The target is the coil containing protein, and the sequence used here may be only one domain of it: MSKVMKDLAKFNALKLMATQLKHQCSAHDTFCELDGVTEELKDDIDKEISKAVASLEVRAGKLNSKYQGKLVDIVGISQS
The starting binder is a nanobody: EVQLVESGGGLVQAGGSLRLSCVASGIDISTHEMAWYRQPPGNERDWVATIHGSRTRYADSVKGRFTVSRDNAKNTLYLQMNSLEPEDTATYYCWDSDLYIWGQGTLVTVSS

A model of the two together, with the target as the first chain:
Amino acid sequence: MSKVMKDLAKFNALKLMATQLKHQCSAHDTFCELDGVTEELKDDIDKEISKAVASLEVRAGKLNSKYQGKLVDIVGISQS
Amino acid sequence: EVQLVESGGGLVQAGGSLRLSCVASGIDISTHEMAWYRQPPGNERDWVATIHGSRTRYADSVKGRFTVSRDNAKNTLYLQMNSLEPEDTATYYCWDSDLYIWGQGTLVTVSS
Repeated sequence: MSKVMKDLAKFNALKLMATQLKHQCSAHDTFCELDGVTEELKDDIDKEISKAVASLEVRAGKLNSKYQGKLVDIVGISQS
Repeated sequence: EVQLVESGGGLVQAGGSLRLSCVASGIDISTHEMAWYRQPPGNERDWVATIHGSRTRYADSVKGRFTVSRDNAKNTLYLQMNSLEPEDTATYYCWDSDLYIWGQGTLVTVSS
């Protein structure tokens, strides 16, 4: 019981962070097109964001697989 | 009931090409963010490519050589792999970012 609740909390945190990071700089150019930022730096930032999203998704997906894909359903129910 | 099933892996010589397929069942993937990952022997899963709507993105290591695409009528995700290198040897996994699920994987071995 306690381990399942810890895994669920971890899954939810990883999923929420991955979702937040998926807002891409190119889609929100104003925020990522700061004065003095070169195209090289923009590419570096986009790569770092993409790497972070991938890392979070792999970790969340491994947790979800541990419960045969059912953690995503539980998150949808947890409001009550 | 929801499954992602990869196929099309095999042994290929360096410089060769392969096309991987991921057939989805029990769910319509046409609006989902889908991706390919790969896991080289003894290493972690690495991101390869993502498709969402008409937007595609690629890891630097595969850009210009790999193309991700989707056939919505067949509910199938594809990865076209060209100019294969031994470093591309890995198990390739289909990923659904909306459901956070993996396929079973298909092994690609690239020989020199």
Everything said here about structure and binding is computed, not measured, so experiments could tell a different story.

The first candidate carries Tyr100→Leu, and the mutation is predicted to be harmful. Residue 100, counting straight along the chain shown, lies in CDR3 of the binder. In the starting design, Tyr100 packs against Phe11, Lys15, Glu57 and Ala60 of the target, and its backbone hydrogen-bonds to the target's Asn64. With Leu100 the model no longer settles on a placement it trusts, so none of those contacts can be counted on. Leucine is greasy enough for Phe11 and Ala60, but it has neither the aromatic ring nor the polar group of tyrosine, and this mixed surface probably uses both. The starting design remains the running best.

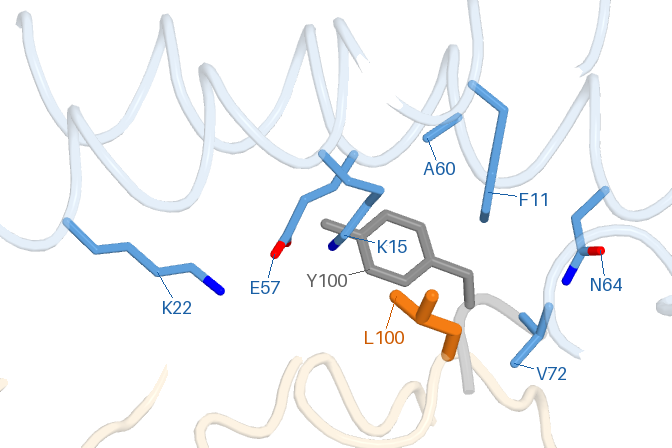
Close-up of Tyr100→Leu, with the old side chain in gray, the new one in orange and target residues, including Phe11, Lys15, Glu57 and Asn64, in blue. These views use one predicted model apiece and draw its polar contacts as dashes; the description keeps to bonds found in a majority of the models.

Next comes Trp95→Tyr, also in CDR3, and this mutation too is predicted to be harmful. Trp95 of the binder packs on the target's Glu57 and Gly61 and hydrogen-bonds to Glu57. Tyrosine is also aromatic and also able to hydrogen-bond, yet the candidate has no reliable modelled placement. A likely reason is size: tyrosine has a smaller ring system to lay over Glu57 and Gly61. The starting design stays in place.

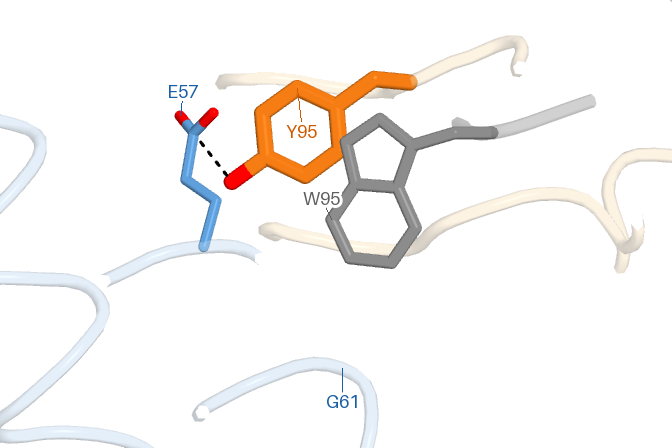
Close-up of Trp95→Tyr beside the target's Glu57 and Gly61.

The third candidate tests Glu33→Ile in CDR1, which is predicted to be harmful. Glu33 packs on the target's Lys22 and forms a salt bridge with it, although it also sits near Glu57, a target residue of the same charge. Isoleucine would remove that awkward proximity, but it would remove the salt bridge as well, and the model finds no dependable pose for it. The loss of a negative charge facing Lys22 is the plainest explanation. Glu33 is kept.

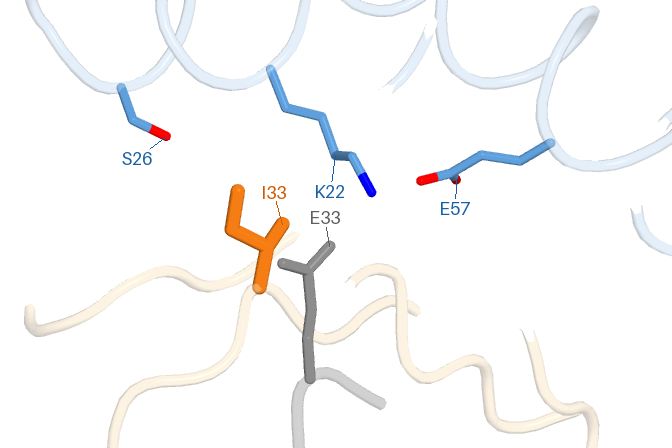
Close-up of Glu33→Ile, with the target's Lys22, Ser26 and Glu57 drawn.

Tyr100→Lys returns to the CDR3 position tried first, and it is predicted to be harmful. The tyrosine being replaced is still the one resting on the target's Phe11, Lys15, Glu57 and Ala60. A lysine could in principle be drawn to Glu57, but it would also bring a positive charge near Lys15 and give up the aromatic ring beside Phe11. The model offers no trustworthy arrangement for it, and the running best is unchanged.

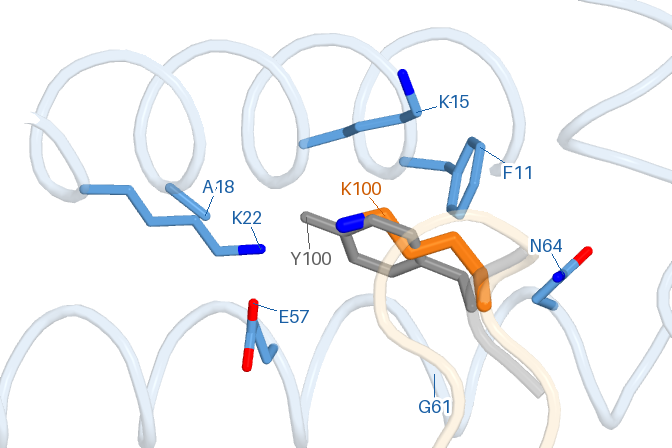
Close-up of Tyr100→Lys, the variant laid onto the earlier design's pose, near the target's Phe11, Lys15, Glu57 and Asn64.

For His52→Lys, in CDR2, the verdict is different in kind: the mutation is predicted to be harmless, neither better nor worse in any meaningful way. His52 has no lasting contact with the target, and Lys52 has none either. A side chain that does not reach the partner has little to lose or gain, which probably accounts for the flat result. Since there is no gain, the candidate is not carried forward, and His52 stays.

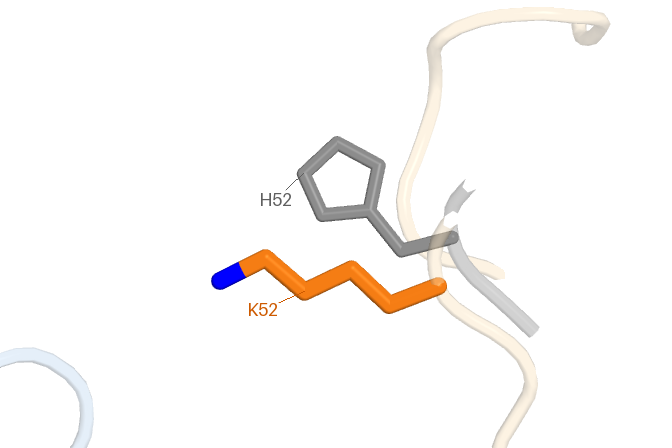
Close-up of His52→Lys, where no target residue is close enough to be drawn.

Tyr100→Ile is the next candidate, and it is predicted to be harmful. Like leucine, isoleucine is a hydrophobic side chain without a ring or a polar group, and like leucine it leaves the model without a convincing pose. The hydrogen bond to the target's Asn64 comes from the binder's backbone at position 100, so changing the side chain does not remove that group directly. What isoleucine does remove is the aromatic, partly polar surface set against Phe11, Lys15, Glu57 and Ala60. The starting design continues as the running best.

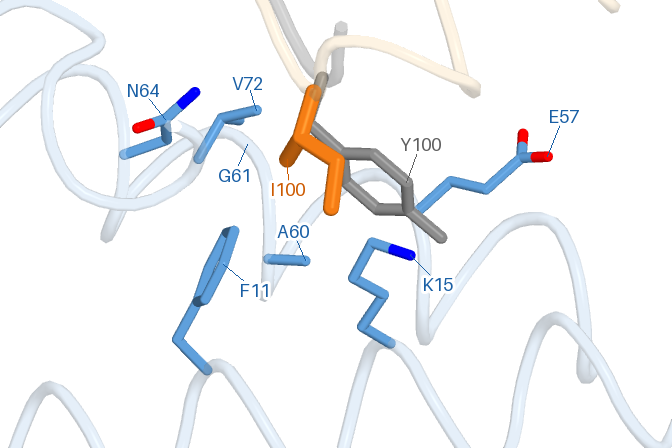
Close-up of Tyr100→Ile, with the target's Phe11, Lys15, Glu57, Ala60 and Asn64 among the residues drawn.

Arg57→Ala, in CDR2, is predicted to be strongly helpful. Arg57 hydrogen-bonds to the target's Ser50, and Ala57 makes no steady contact at all, so the local view shows only a loss. The rest of the interface rearranges. The binder's Trp102 now packs on the target's Glu57 and hydrogen-bonds to that residue's backbone. In exchange, Tyr37 no longer packs on Val58, Asp60 gives up its salt bridge with Lys47, and Trp95 loses its hydrogen bond to Glu57 while still packing there. More contacts disappear than appear, so they do not explain so large a gain. One lesson is that a hydrogen bond seen in a model is not proof that its side chain is worth keeping. The candidate with Ala57 becomes the running best.

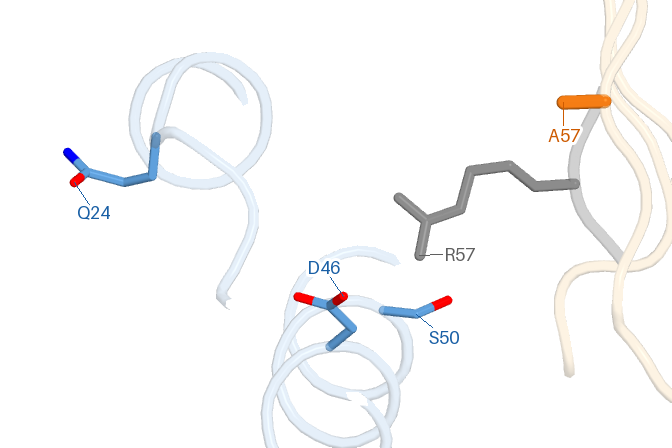
Close-up of Arg57→Ala, with the target's Gln24, Asp46 and Ser50 drawn.

On that new background, Ile101→Lys in CDR3 is predicted to be strongly harmful. Ile101 only grazes the target's Asn64 and Gly69, so a modest effect might have been expected. Instead the model loses confidence in the whole placement. The direct contacts are too thin to explain this. Swapping a hydrophobic residue for a charged one is a drastic change, but whether that is the cause cannot be read from the interface. Ile101 is retained.

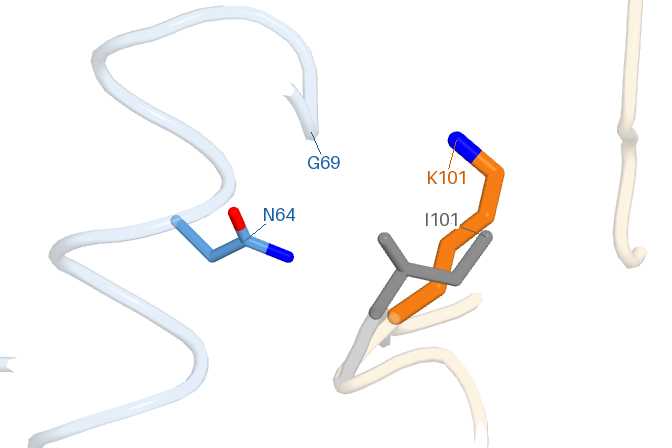
Close-up of Ile101→Lys near the target's Asn64 and Gly69.

Tyr100→Glu is predicted to be strongly harmful. In the running best, Tyr100 packs on the target's Phe11, Lys15 and Ala60, with its backbone still hydrogen-bonded to Asn64; the earlier packing on Glu57 is no longer present. Glutamate might be expected to pair with Lys15, but no reliable pose supports that idea. A charged, non-aromatic side chain is a poor replacement for a ring beside Phe11 and Ala60, and that is the likeliest difficulty. The design with Ala57 stands.

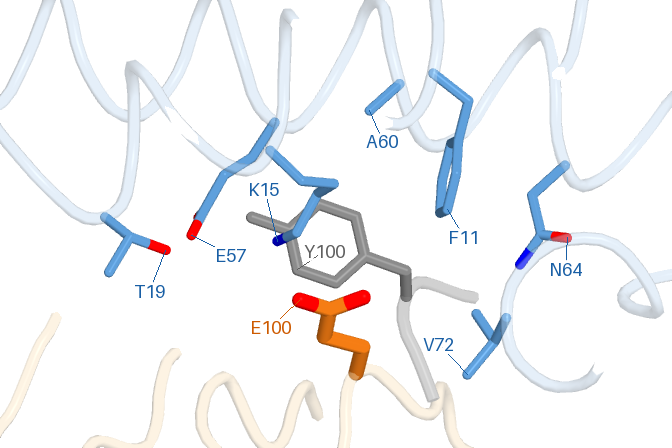
Close-up of Tyr100→Glu, with the target's Phe11, Lys15, Glu57, Ala60 and Asn64 among the residues drawn.

Tyr100→Ile now comes back, this time alongside Ala57, and it is predicted to be strongly harmful. The tyrosine's contacts with the target's Phe11, Lys15 and Ala60 are again replaced by a placement the model does not trust. Isoleucine was already unfavorable on the starting design, so the Ala57 background does not rescue it. The penalty is larger here, perhaps simply because the design it is compared with is predicted to be stronger. Tyr100 stays.

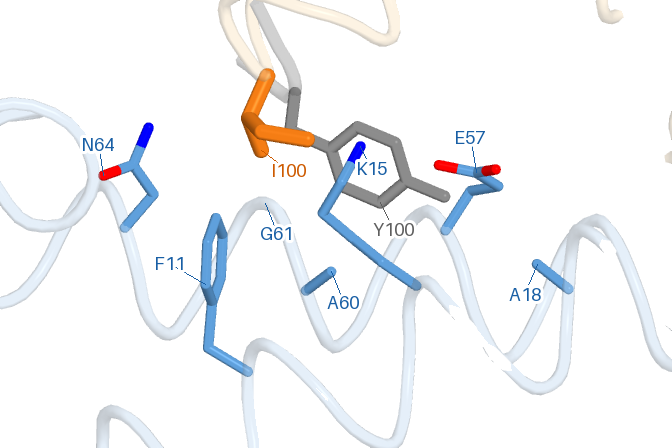
Close-up of Tyr100→Ile on the Ala57 background, with the target's Phe11, Lys15, Ala60 and Asn64 among the residues drawn.

Ser97→Lys, another CDR3 mutation, is predicted to be strongly harmful. Ser97 hydrogen-bonds to the target's Lys22, the same lysine that Glu33 of the binder holds in a salt bridge. Putting a second lysine here sets positive against positive, and repulsion is the natural inference. No dependable pose is found for the candidate, and Ser97 remains in the running best.

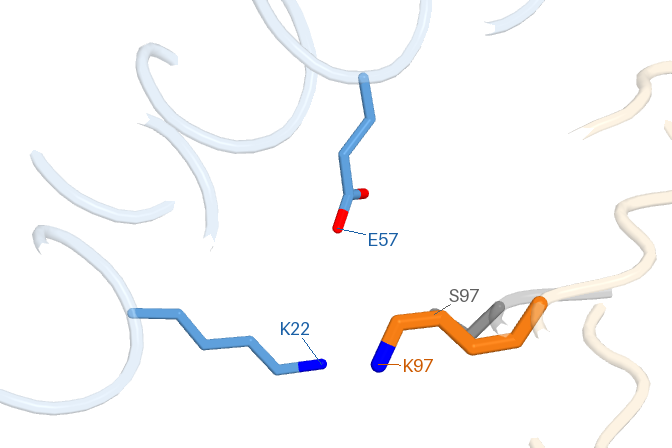
Close-up of Ser97→Lys, with the target's Lys22 and Glu57 drawn.

Ile101→Val is a far gentler change at a position already visited, yet it is predicted to be strongly harmful. Valine keeps the hydrophobic, branched character of isoleucine and is only slightly smaller. Even so, the light contact with the target's Asn64 and Gly69 gives way to an uncertain placement. The contacts do not explain why so small a trim should cost so much. Together with the lysine result, it suggests that this position is sensitive for reasons beyond what it touches. Ile101 is kept.

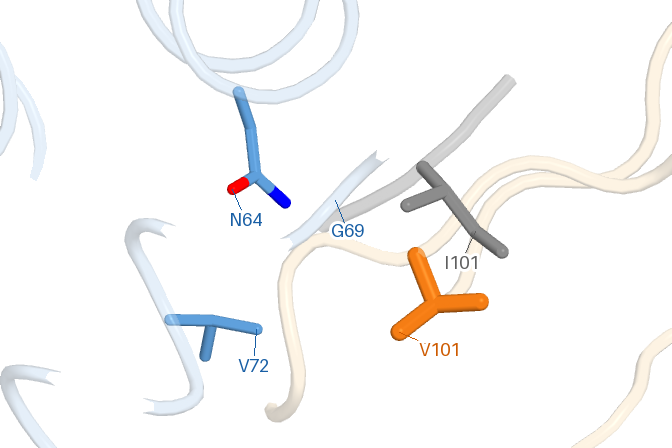
Close-up of Ile101→Val, with the target's Asn64, Gly69 and Val72 drawn.

Glu33→Asp, in CDR1, is predicted to be strongly harmful, even though the salt bridge with the target's Lys22 survives. Aspartate carries the same charge on a shorter side chain, and the modelled pose shifts. Tyr37 of the binder trades its hydrogen bond to Glu57 for one to the backbone of Ala54 and packs on Val58, while Trp47 comes to rest on Ser50. Arg45 loses its packing on Val58, and Trp102 loses its hydrogen bond to the backbone of Glu57. The shorter reach may be what draws the binder into this less favorable arrangement. The running best keeps Glu33.

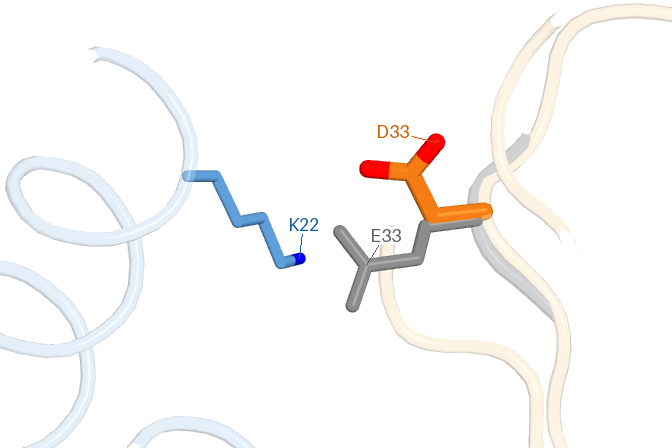
Close-up of Glu33→Asp, the old binder laid onto the new pose, with the target's Lys22 drawn.

Leu99→Arg, in CDR3, is predicted to be helpful. Leu99 contributes only a backbone hydrogen bond to the target's Asn64. Arg99 keeps that bond and puts its side chain to work too, with a hydrogen bond to the backbone of Gly69 and a salt bridge with Asp73. A long, positively charged side chain suits a spot with an acidic residue within reach, and here the added contacts agree with the predicted gain. The candidate, carrying both Ala57 and Arg99, becomes the running best.

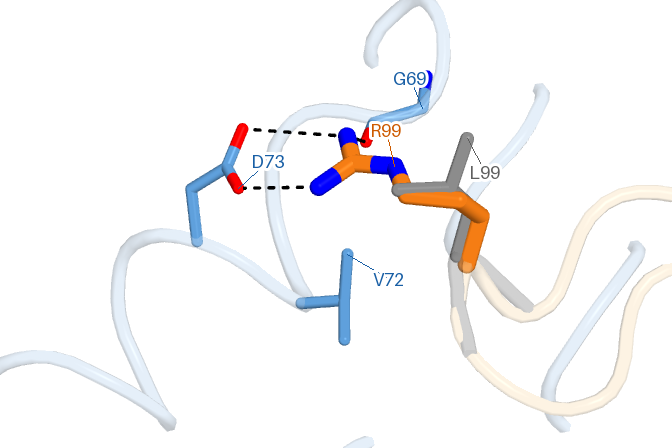
Close-up of Leu99→Arg, with the target's Gly69, Val72 and Asp73 drawn.

With Arg99 in place, Glu33→Asp is tried again, and it is again predicted to be strongly harmful. This time Asp33 makes only marginal contact with the target's Lys22, where Glu33 held a salt bridge. Elsewhere, Tyr37 of the binder gains packing on Val58, and Trp47 gains packing on Ser50 and Ala54. Against that, Arg45 leaves Val58, and Trp102 loses both its packing on Glu57 and its hydrogen bond to that residue's backbone. The shorter acid again looks like the weaker partner for Lys22. Glu33 stays.

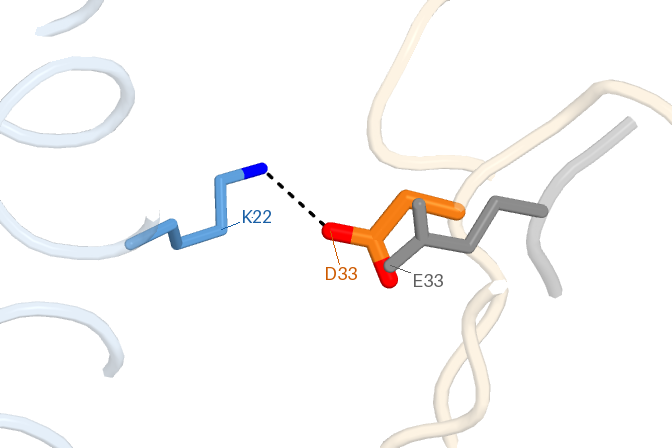
Close-up of Glu33→Asp on the Arg99 background, with the target's Lys22 drawn.

Trp95→Asn is predicted to be strongly harmful. In the running best, Trp95 no longer hydrogen-bonds to the target's Glu57, but it still packs on Glu57 and Gly61. Asparagine is small and polar, so it can offer little of that broad contact, and the model has no firm placement for it. Tyrosine was unfavorable here as well, and both results are consistent with a need for tryptophan's bulk. Trp95 is kept.

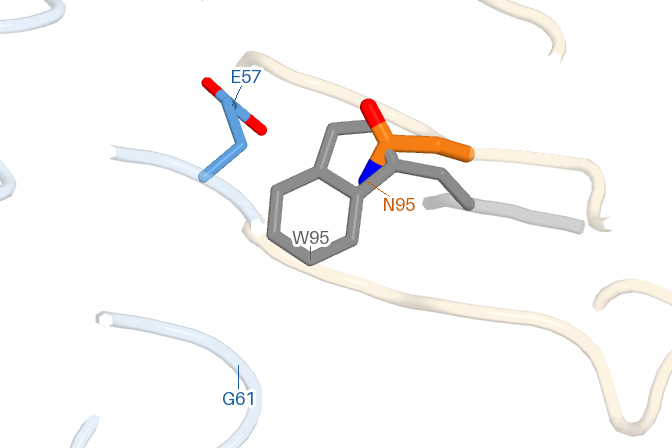
Close-up of Trp95→Asn beside the target's Glu57 and Gly61.

Arg99→Asn probes the newly introduced arginine, and the mutation is predicted to be strongly harmful. Arg99 holds the target's Asp73 in a salt bridge and hydrogen-bonds to the backbone of Gly69. Asparagine is polar but shorter and uncharged, so it cannot form that salt bridge. The model does not arrive at a credible pose, and the missing charge is a reasonable explanation. Arg99 remains.

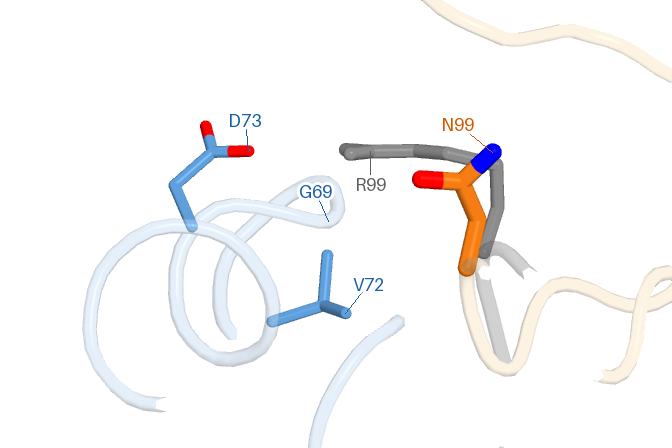
Close-up of Arg99→Asn, with the target's Gly69, Val72 and Asp73 drawn.

Arg99→Trp asks whether bulk could serve in place of charge at the same position, and it is predicted to be strongly harmful. Tryptophan is large, but it is neutral, so it also forfeits the salt bridge with the target's Asp73. Once more no dependable placement emerges. Taken with the asparagine result, this fits the view that the positive charge matters here. The running best is unchanged.

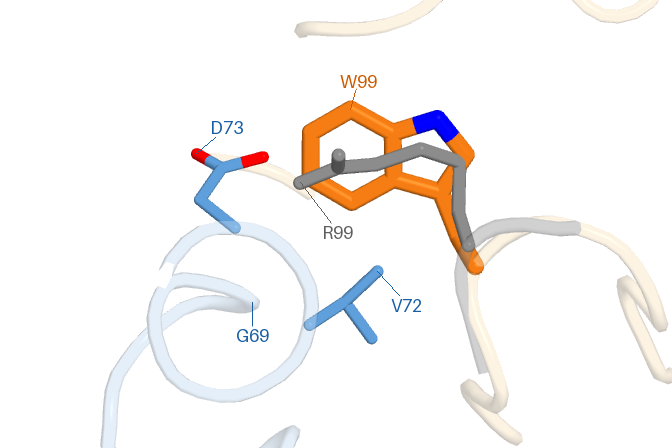
Close-up of Arg99→Trp, with the target's Gly69, Val72 and Asp73 drawn.

Ser97→Asn, in CDR3, is predicted to be helpful. In the running best, Ser97 has drifted to the edge of contact with the target's Lys22, without the hydrogen bond it made earlier. Asn97 restores a hydrogen bond to Lys22. Asparagine is longer than serine and, unlike the lysine tried here before, uncharged, so it can probably reach the target's lysine without repelling it. The candidate is carried forward.

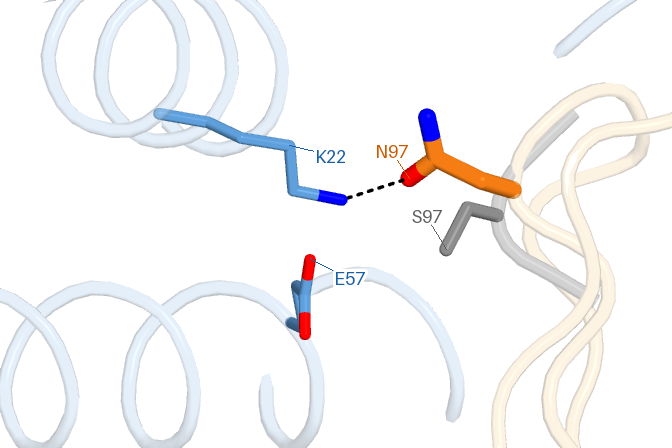
Close-up of Ser97→Asn, with the target's Lys22 and Glu57 drawn.

The overall best is therefore this last candidate, the starting nanobody with Arg57→Ala/Leu99→Arg/Ser97→Asn. It is predicted to be a far stronger binder than the starting design, and the model places its interface with confidence: EVQLVESGGGLVQAGGSLRLSCVASGIDISTHEMAWYRQPPGNERDWVATIHGSRTAYADSVKGRFTVSRDNAKNTLYLQMNSLEPEDTATYYCWDNDRYIWGQGTLVTVSS

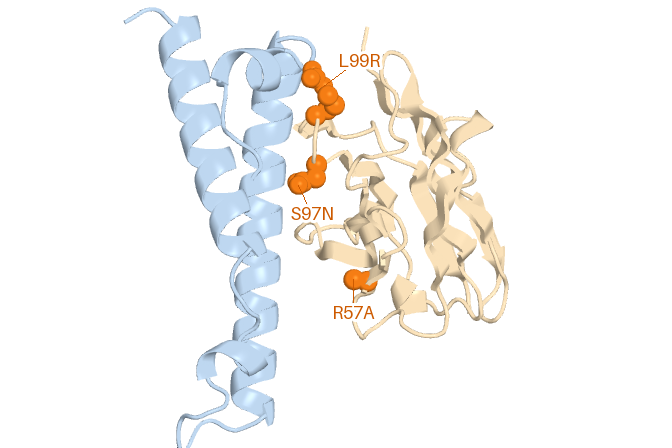
The whole final complex, target in pale blue and binder in pale orange, with the side chains that differ from the start, at positions 57, 97 and 99, shown as orange spheres.

What the predictions favor against this target is a CDR3 that combines broad aromatic contact with well-placed polar and charged groups. At position 100, they favor tyrosine, set against the target's Phe11, Lys15 and Ala60; leucine, isoleucine, lysine and glutamate are all unfavorable, so neither grease nor charge alone seems to be enough. At position 95, they favor tryptophan over the target's Glu57 and Gly61, with tyrosine and asparagine both falling short.

The charged target residues call for matching partners. Lys22 favors a glutamate at position 33, where isoleucine lacks the charge and aspartate, though acidic, is too short to do as well. The same lysine favors a neutral polar side chain at position 97, asparagine ahead of serine, and a lysine there is best avoided. Asp73 favors an arginine at position 99, which also reaches the backbone of Gly69; leucine, asparagine and tryptophan cannot supply that charge.

Some advice is less certain. Position 101 is best left as isoleucine, though its slight contacts do not show why. At position 57, alanine is favored over arginine, again without a clear explanation from the contacts. Position 52 appears free to vary, at least between histidine and lysine. Tyr37, Arg45 and Trp102 of the binder also contact the target in the final model, around Ala54, Glu57, Val58 and Gly61, but none of them has been mutated, so their importance is inferred only from where they sit. The sensible course is to leave them, and the CDR3 anchors, in place while exploring elsewhere.